Side-chain replacements in a nanobody modelled against a metagenomic tail protein

The target is a tail protein identified in metagenomes, and the sequence used here may be a single domain of it. The site comprises the target stretch from G81 to S88, the segment from A56 to F62, D30 and I32, and the chain end from S113 to A115. It mixes strand and loop, with nonpolar side chains such as I32 and V83 among charged ones such as D30, R85 and E114.

Target sequence: MANRMLRWYIEGQIGRPKTEVAGTHTLDVDYIPVRVAMTARIASKGDDSTIVDITADNVSIFSDRPALDSQNVKVWTTIPGNVIRKDSVMRLDIVQVANLTYCRDLTIELELSEA

The starting binder is a 126-residue nanobody (VHH): EVQLVESGGGLVQPGGSLRLSCAASGRTSDIYLMAWFRQAPGQEREFVAGIFVKRGRTLYADSVRGRFTNSRDNSKNTLYLQMNSLRAEDTAVYYCAAIGERARYVTLKPESFDYWGQGTLVTVSS

This is the structural model for those sequences.
């Protein structure tokens, strides 16, 4: 059973909250989310993190949304093993941005395993 | 309608084993996921183990992974939970539950499950 990777890439400064920030992915079968990774080419500065959400048909897949701080360490977040049904539309949102300087060139990767 | 009936609970010493059974009857072709939940006194029901009926993929709560094995006999529509290396914290009423094929969102929380058994008590006591 091979895992599927969904990727979102946002070029430039991550400077404001925004919904649907790099297009969507539609699922071809049922999946269980496994892990999420969040990295930026250029780190933010300040006390606030860059926080994202991923939704399946407008419902968040996270109990705690992934956050990337000024240390810019690649984040791998264990997510609940909820089932996401075939034909769900997966969307990335920026929920919060950093407070001094913004991170740049953000990549989000979601690993899914077939249910 | 789907009916679920659990059996196999009982008293066991720590380190011991038990095998729970859940017999499903009625419109069992409509079942998407079967699962075991448990509830200790004063606690909410928690997910223990699940199995997708079609592909047989199994899911386990972290607290039971490696100790419990979920399996299903398709010819008898029976779900089994083999519980090994039992601990005092495994003491609970164990419930069989099922999600039907029409469910749009499937979470491992009790509110997502359409059908429930009556429960079987497992006591792990030294």
């Amino acid at each position: 059973m091979a895992n599927r990777m969904l990727r979102w890439y946002i070029e430039g400064q991550i400077g404001r909250p925004k919904t649907e920030v790099a297009g969507t992915h539609t699922l071809d079968v049922d999946y269980i989310p496994v892990r999420v990774a969040m990295t930026a080419r250029i780190a933010s500065k300040g006390d606030d993190s860059t926080i994202v959400d991923i939704t399946a048909d407008n419902v968040s897949i996270f109990s705690d949304r992934p956050a990337l701080d000024s240390q810019n360490v690649k984040v791998w977040t264990t997510i609940p093993g909820n089932v996401i049904r075939k034909d769900s539309v997966m969307r990335l949102d920026i929920v919060q941005v950093a407070n001094l300087t913004y991170c740049r060139d953000l990549t989000i990767e979601l690993e899914l395993s077939e249910a | 309608e789907v009916q679920l009936v659990e059996s196999g609970g009982g008293l066991v010493q720590p380190g011991g084993s038990l095998r729970l059974s859940c017999a499903a009857s009625g419109r069992t072709s409509d079942i998407y996921l079967m699962a075991w939940f448990r509830q200790a006194p004063g606690q909410e029901r928690e997910f223990v183990a699940g199995i997708f009926v079609k592909r047989g993929r199994t899911l386990y709560a972290d607290s039971v992974r490696g100790r419990f094995t979920n399996s299903r006999d398709n010819s008898k529509n029976t779900l089994y939970l083999q519980m090994n290396s039992l601990r005092a914290e495994d003491t609970a009423v164990y419930y069989c539950a099922a999600i039907g094929e029409r469910a749009r969102y499937v979470t491992l929380k009790p509110e997502s499950f359409d059908y429930w058994g009556q429960g079987t008590l497992v006591t792990v006591s030294s």

Numbering is sequential along each chain and follows no antibody scheme. All structures and outcomes described here are computed, and no affinity has been measured. Each variant carries one binder replacement and is compared with the parent sequence, meaning the best design up to that point.

In the starting model, Y32 of CDR1 hydrogen bonds to target D30. In CDR2, F52 and L59 lie against target I32, while R55 and R57 reach the target's C-terminal residues. CDR3 runs alongside target N82, V83 and R85, and its R104 forms a salt bridge with target D57.

With Y32W in CDR1, predicted affinity decreases sharply. The tyrosine donates a hydrogen bond to target D30 and rests against target V83 and R85, whereas the tryptophan variant cannot be placed reliably on the target. The larger ring may fit poorly among these residues. The parent sequence is kept.

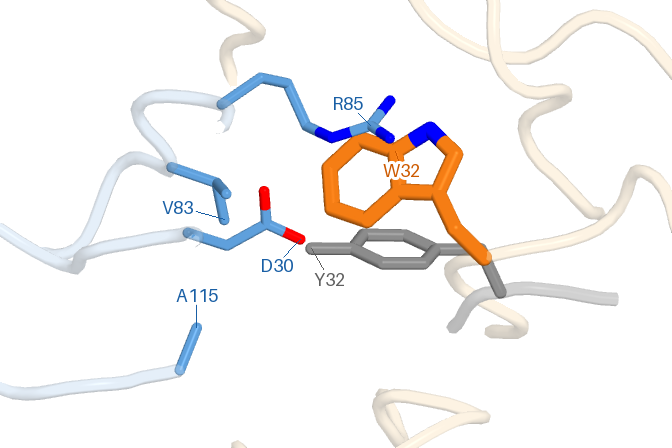
Y32W beside target D30, V83, R85 and A115, with the old side chain gray, the new one orange and target residues blue. Here and below, any dashes link polar atoms that lie close in one sampled model; the discussion ignores those that don't recur across predictions.

The CDR3 variant Y105H is predicted to bind more tightly and becomes the parent sequence. The tyrosine only grazes target A56, D57 and V59, and the histidine makes no consistent contact in this model, so the contacts do not explain the gain. Possibly the smaller ring is easier to accommodate.

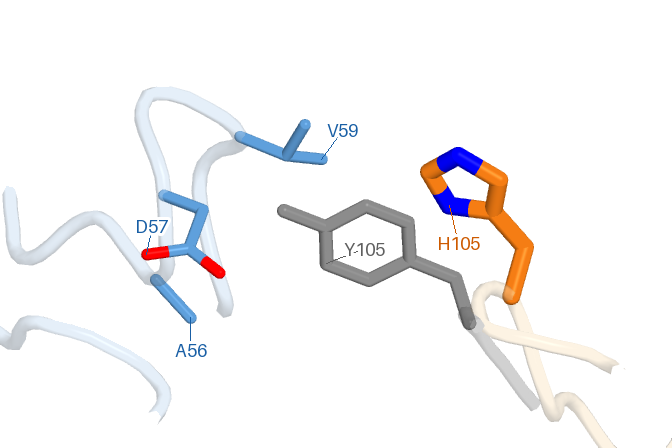
Y105H with target A56, D57 and V59.

Y32W, now made in the presence of H105, is inferior by the score and is discarded. This time the complex can be modelled: tryptophan keeps the hydrogen bond to target D30 and touches D30, V83 and R85. Binder R104 gains hydrogen bonds to target R85 and S88, and binder H105 reaches target I61, but binder T107 loses target N82. A hydrogen-bond donor at position 32 thus seems insufficient by itself, and ring shape may also matter.

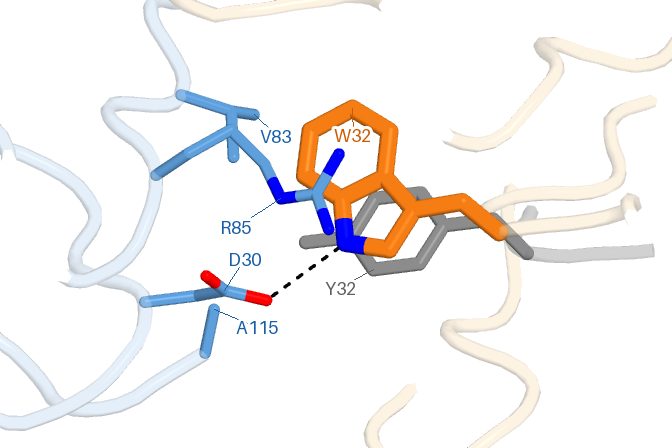
Y32W in the H105 background, with target D30, V83, R85 and A115.

F52P, in CDR2, makes the nanobody far less likely to bind, by the model. Phenylalanine covers a nonpolar patch formed by target I32, V83 and A115, and with proline no dependable binding position emerges. Proline offers less reach, lacks an amide hydrogen and restricts the backbone, any of which could disturb CDR2. F52 stays.

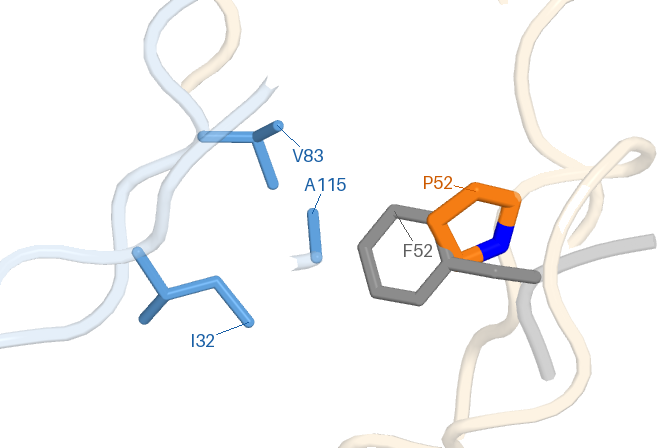
F52P with target I32, V83 and A115.

Predicted binding is stronger with T107H in CDR3, and this replacement is carried forward. Threonine touches only target N82. Histidine keeps that contact, extends to target I61 and hydrogen bonds to the backbone of target S60. Elsewhere, binder Y32 gains contact with target V83, R104 pairs its backbone with target R85, and H105 meets target V59, although the side-chain packing of binder V106 against target V83 is lost. A longer polar ring plausibly helps by bridging two segments of the target.

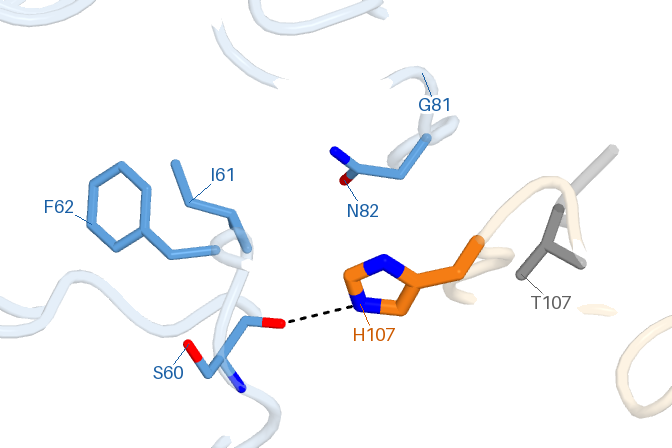
T107H with target S60, I61, F62, G81 and N82.

Y32R gives much weaker predicted binding and is not retained. The tyrosine's contacts with target D30, V83 and R85 give way to a complex too uncertain to interpret. Arginine could in principle pair with D30, but it removes the aromatic ring and would bring a positive charge near R85.

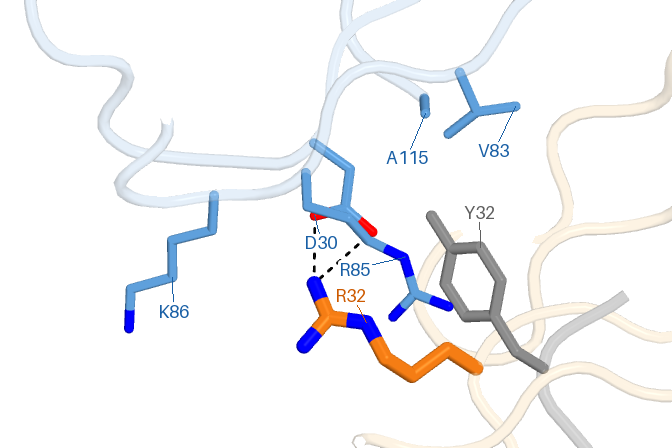
Y32R with target D30, V83, R85, K86 and A115.

For R57H in CDR2, predicted affinity decreases steeply, so the arginine remains. It hydrogen bonds to target S113 and the backbone of E114 while lying against A115. The histidine variant has no reliable placement, perhaps because a short ring cannot match the reach and multiple donors of arginine.

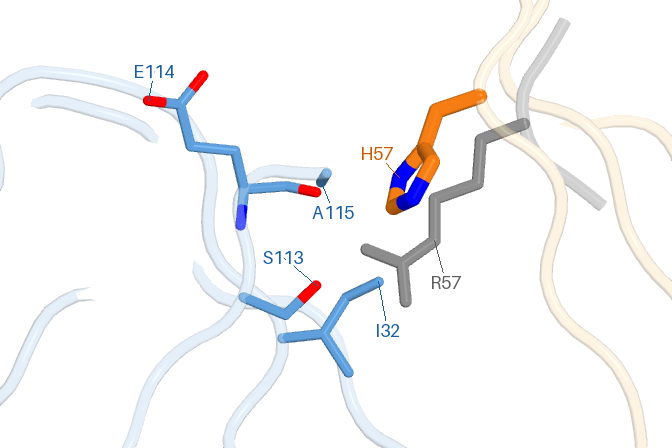
R57H with target I32, S113, E114 and A115.

The CDR3 variant H105R is predicted to bind more weakly and is set aside. In the current parent sequence, H105 sits against target V59, I61 and I84 and hydrogen bonds to target N82. Arginine retains only the V59 contact. Binder V106 regains its packing against target V83, but R104 loses hydrogen bonds to the backbone of target R85 and K86, and L108 loses one to target G81. A long, charged side chain appears ill suited to this largely nonpolar spot and may loosen the neighbouring loop.

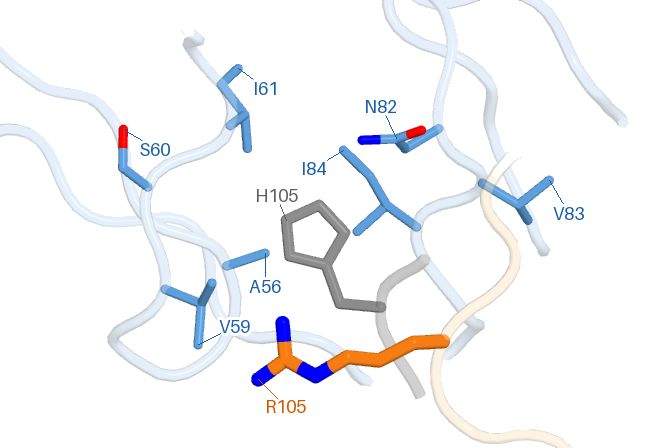
H105R with target A56, V59, S60, I61, N82, V83 and I84.

F52I in CDR2 is superior by the score and enters the parent sequence. Isoleucine keeps the contacts with target V83 and A115 and gives up the one with target I32. The contacts alone therefore do not account for the improvement. A branched aliphatic group may fit this patch more comfortably than a ring, without the backbone constraint of proline.

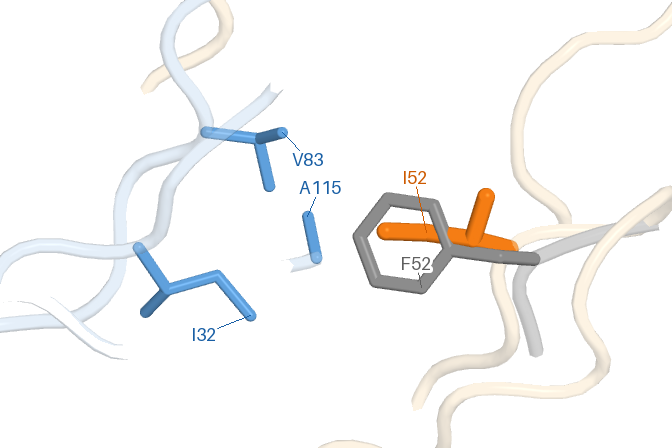
F52I with target I32, V83 and A115.

With H105M in CDR3, the nanobody is less likely to bind, by the model, and histidine is kept. Methionine still touches target I61, N82 and I84, but loses A56, V59 and the hydrogen bond to N82. Binder H107 also loses target I61, while V106 gains packing against target V83. Nonpolar bulk alone seems a poor substitute for a compact ring that can both pack and hydrogen bond.

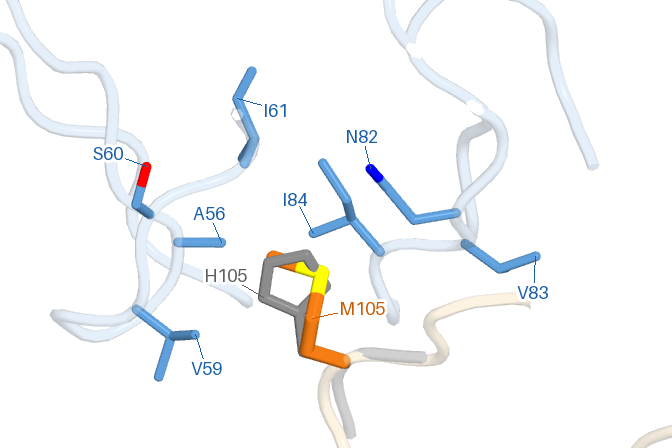
H105M with target A56, V59, S60, I61, N82, V83 and I84.

Predicted affinity decreases with R55F in CDR2, leaving the parent sequence unchanged. Arginine hydrogen bonds to the backbone of target A115, whereas phenylalanine merely rests against A115 and D30. The ring has no donor, and probably suits these acidic surroundings less well than a positive charge does.

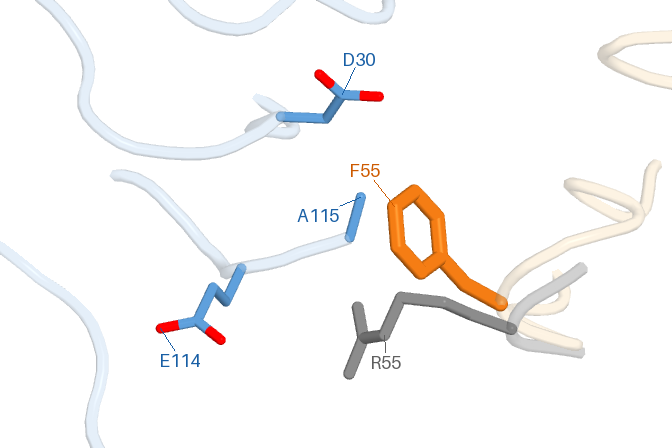
R55F with target D30, E114 and A115.

At the same position, R55W is predicted to bind far more weakly and is also dropped. The hydrogen bond to target A115 disappears, tryptophan finds no lasting contact, and the nanobody shifts on the target. Binder R104 loses its backbone bond to target R85, and H105 loses both its contact with target I61 and its hydrogen bond to N82. The bulky ring may displace the binder enough to affect CDR3.

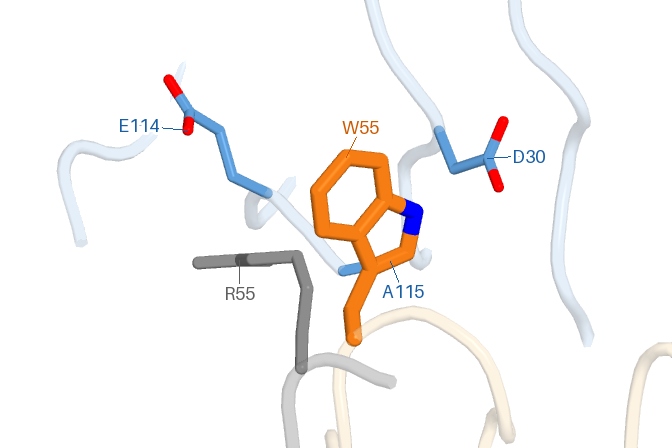
R55W with target D30, E114 and A115.

R104K, in CDR3, is inferior by the score and is not adopted. Both residues form a backbone hydrogen bond with target R85. Only arginine also lies against R85, despite their like charges, and hydrogen bonds to the backbone of target K86. Because lysine preserves the charge, the difference probably lies in arginine's flat, multi-donor guanidinium group.

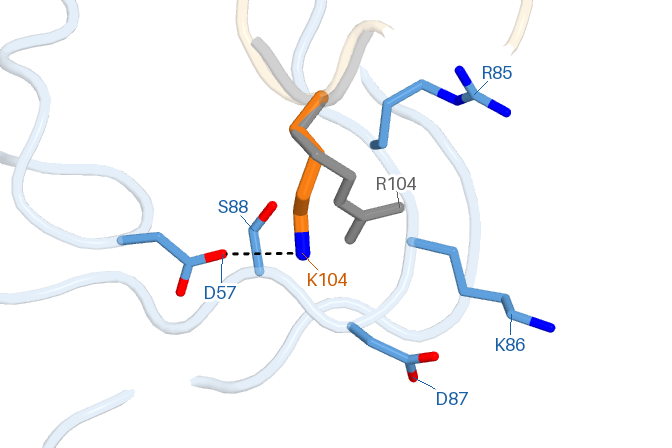
R104K with target D57, R85, K86, D87 and S88.

Predicted binding is weaker for Y32F in CDR1, and tyrosine stays. Phenylalanine preserves the contacts with target V83 and R85 but cannot hydrogen bond to target D30. As the two residues differ only by a hydroxyl, this comparison suggests that the hydrogen bond contributes.

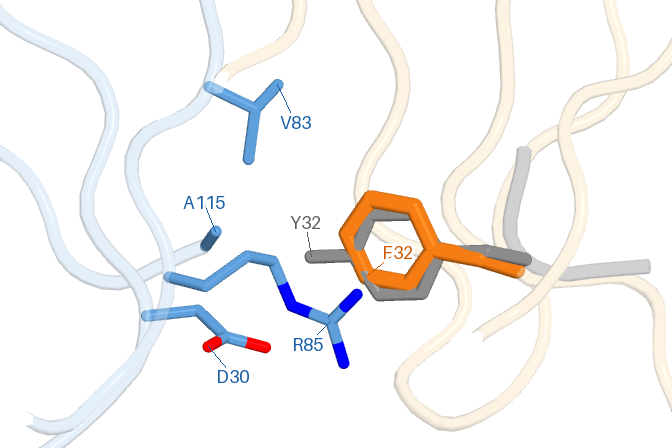
Y32F with target D30, V83, R85 and A115.

The variant Y32D is much less likely to bind, by the model, and is rejected. It yields no trustworthy complex in place of the tyrosine's contacts with target D30, V83 and R85. Aspartate removes the ring and could repel D30. Since both charged replacements fare badly, loss of the aromatic surface may be a shared cause.

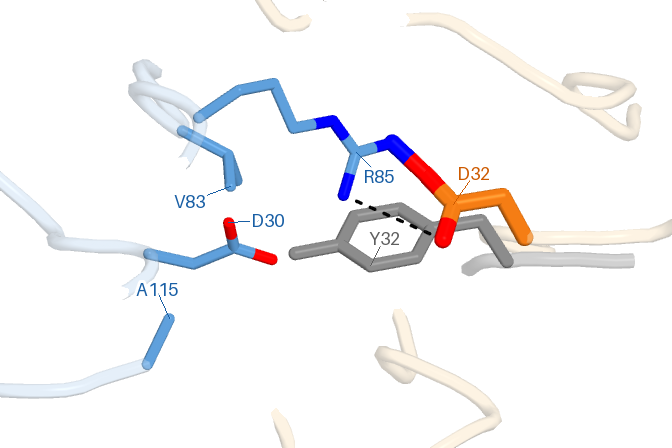
Y32D with target D30, V83, R85 and A115.

With L108F in CDR3, predicted affinity increases, and the replacement is retained. Both residues touch target G81 and form a backbone hydrogen bond with it, but phenylalanine also spreads over target N82 and V83. Binder R104 gains a hydrogen bond to target S88. The broader ring likely covers more of the target strand while preserving the backbone pairing.

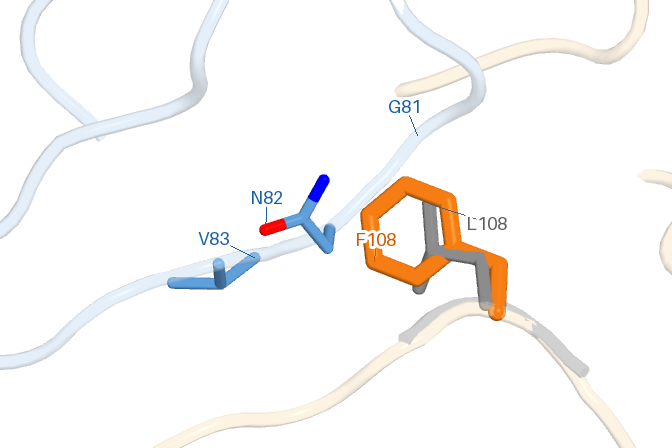
L108F with target G81, N82 and V83.

The best design overall is F52I/Y105H/T107H/L108F. It is far superior to the starting nanobody by the score, and its interface is modelled with confidence.

Final sequence: EVQLVESGGGLVQPGGSLRLSCAASGRTSDIYLMAWFRQAPGQEREFVAGIIVKRGRTLYADSVRGRFTNSRDNSKNTLYLQMNSLRAEDTAVYYCAAIGERARHVHFKPESFDYWGQGTLVTVSS

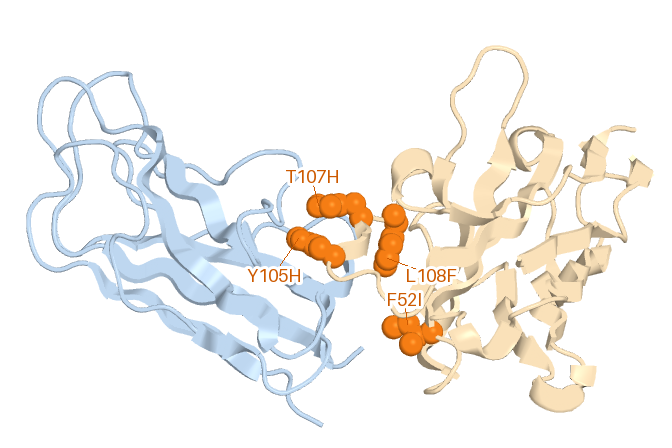
The whole final complex, with the target pale blue, the binder pale orange and the side chains that differ from the start as orange spheres.

The predictions favor a binder whose CDR3 follows the target from G81 to R85, with backbone hydrogen bonds from binder positions 108, 106 and 104 to target G81, V83 and R85. Along this loop they prefer arginine at 104, histidines at 105 and 107 to combine packing near target I61 with hydrogen bonding, and phenylalanine at 108. Binder E101 also forms a salt bridge with target R85, and binder L59 contacts target I32, though neither position is varied.

Outside CDR3, the predictions favor tyrosine at binder position 32, with its ring against target V83 and R85 and its hydroxyl toward D30. They also favor isoleucine at 52 over the nonpolar patch, and arginines at 55 and 57 to bond with the target's C-terminal residues. The largest predicted losses come from charge or, in one background, tryptophan at 32, proline at 52, tryptophan at 55 and histidine at 57. Phenylalanine at 32 or 55, lysine at 104, and arginine or methionine at 105 are also disfavored.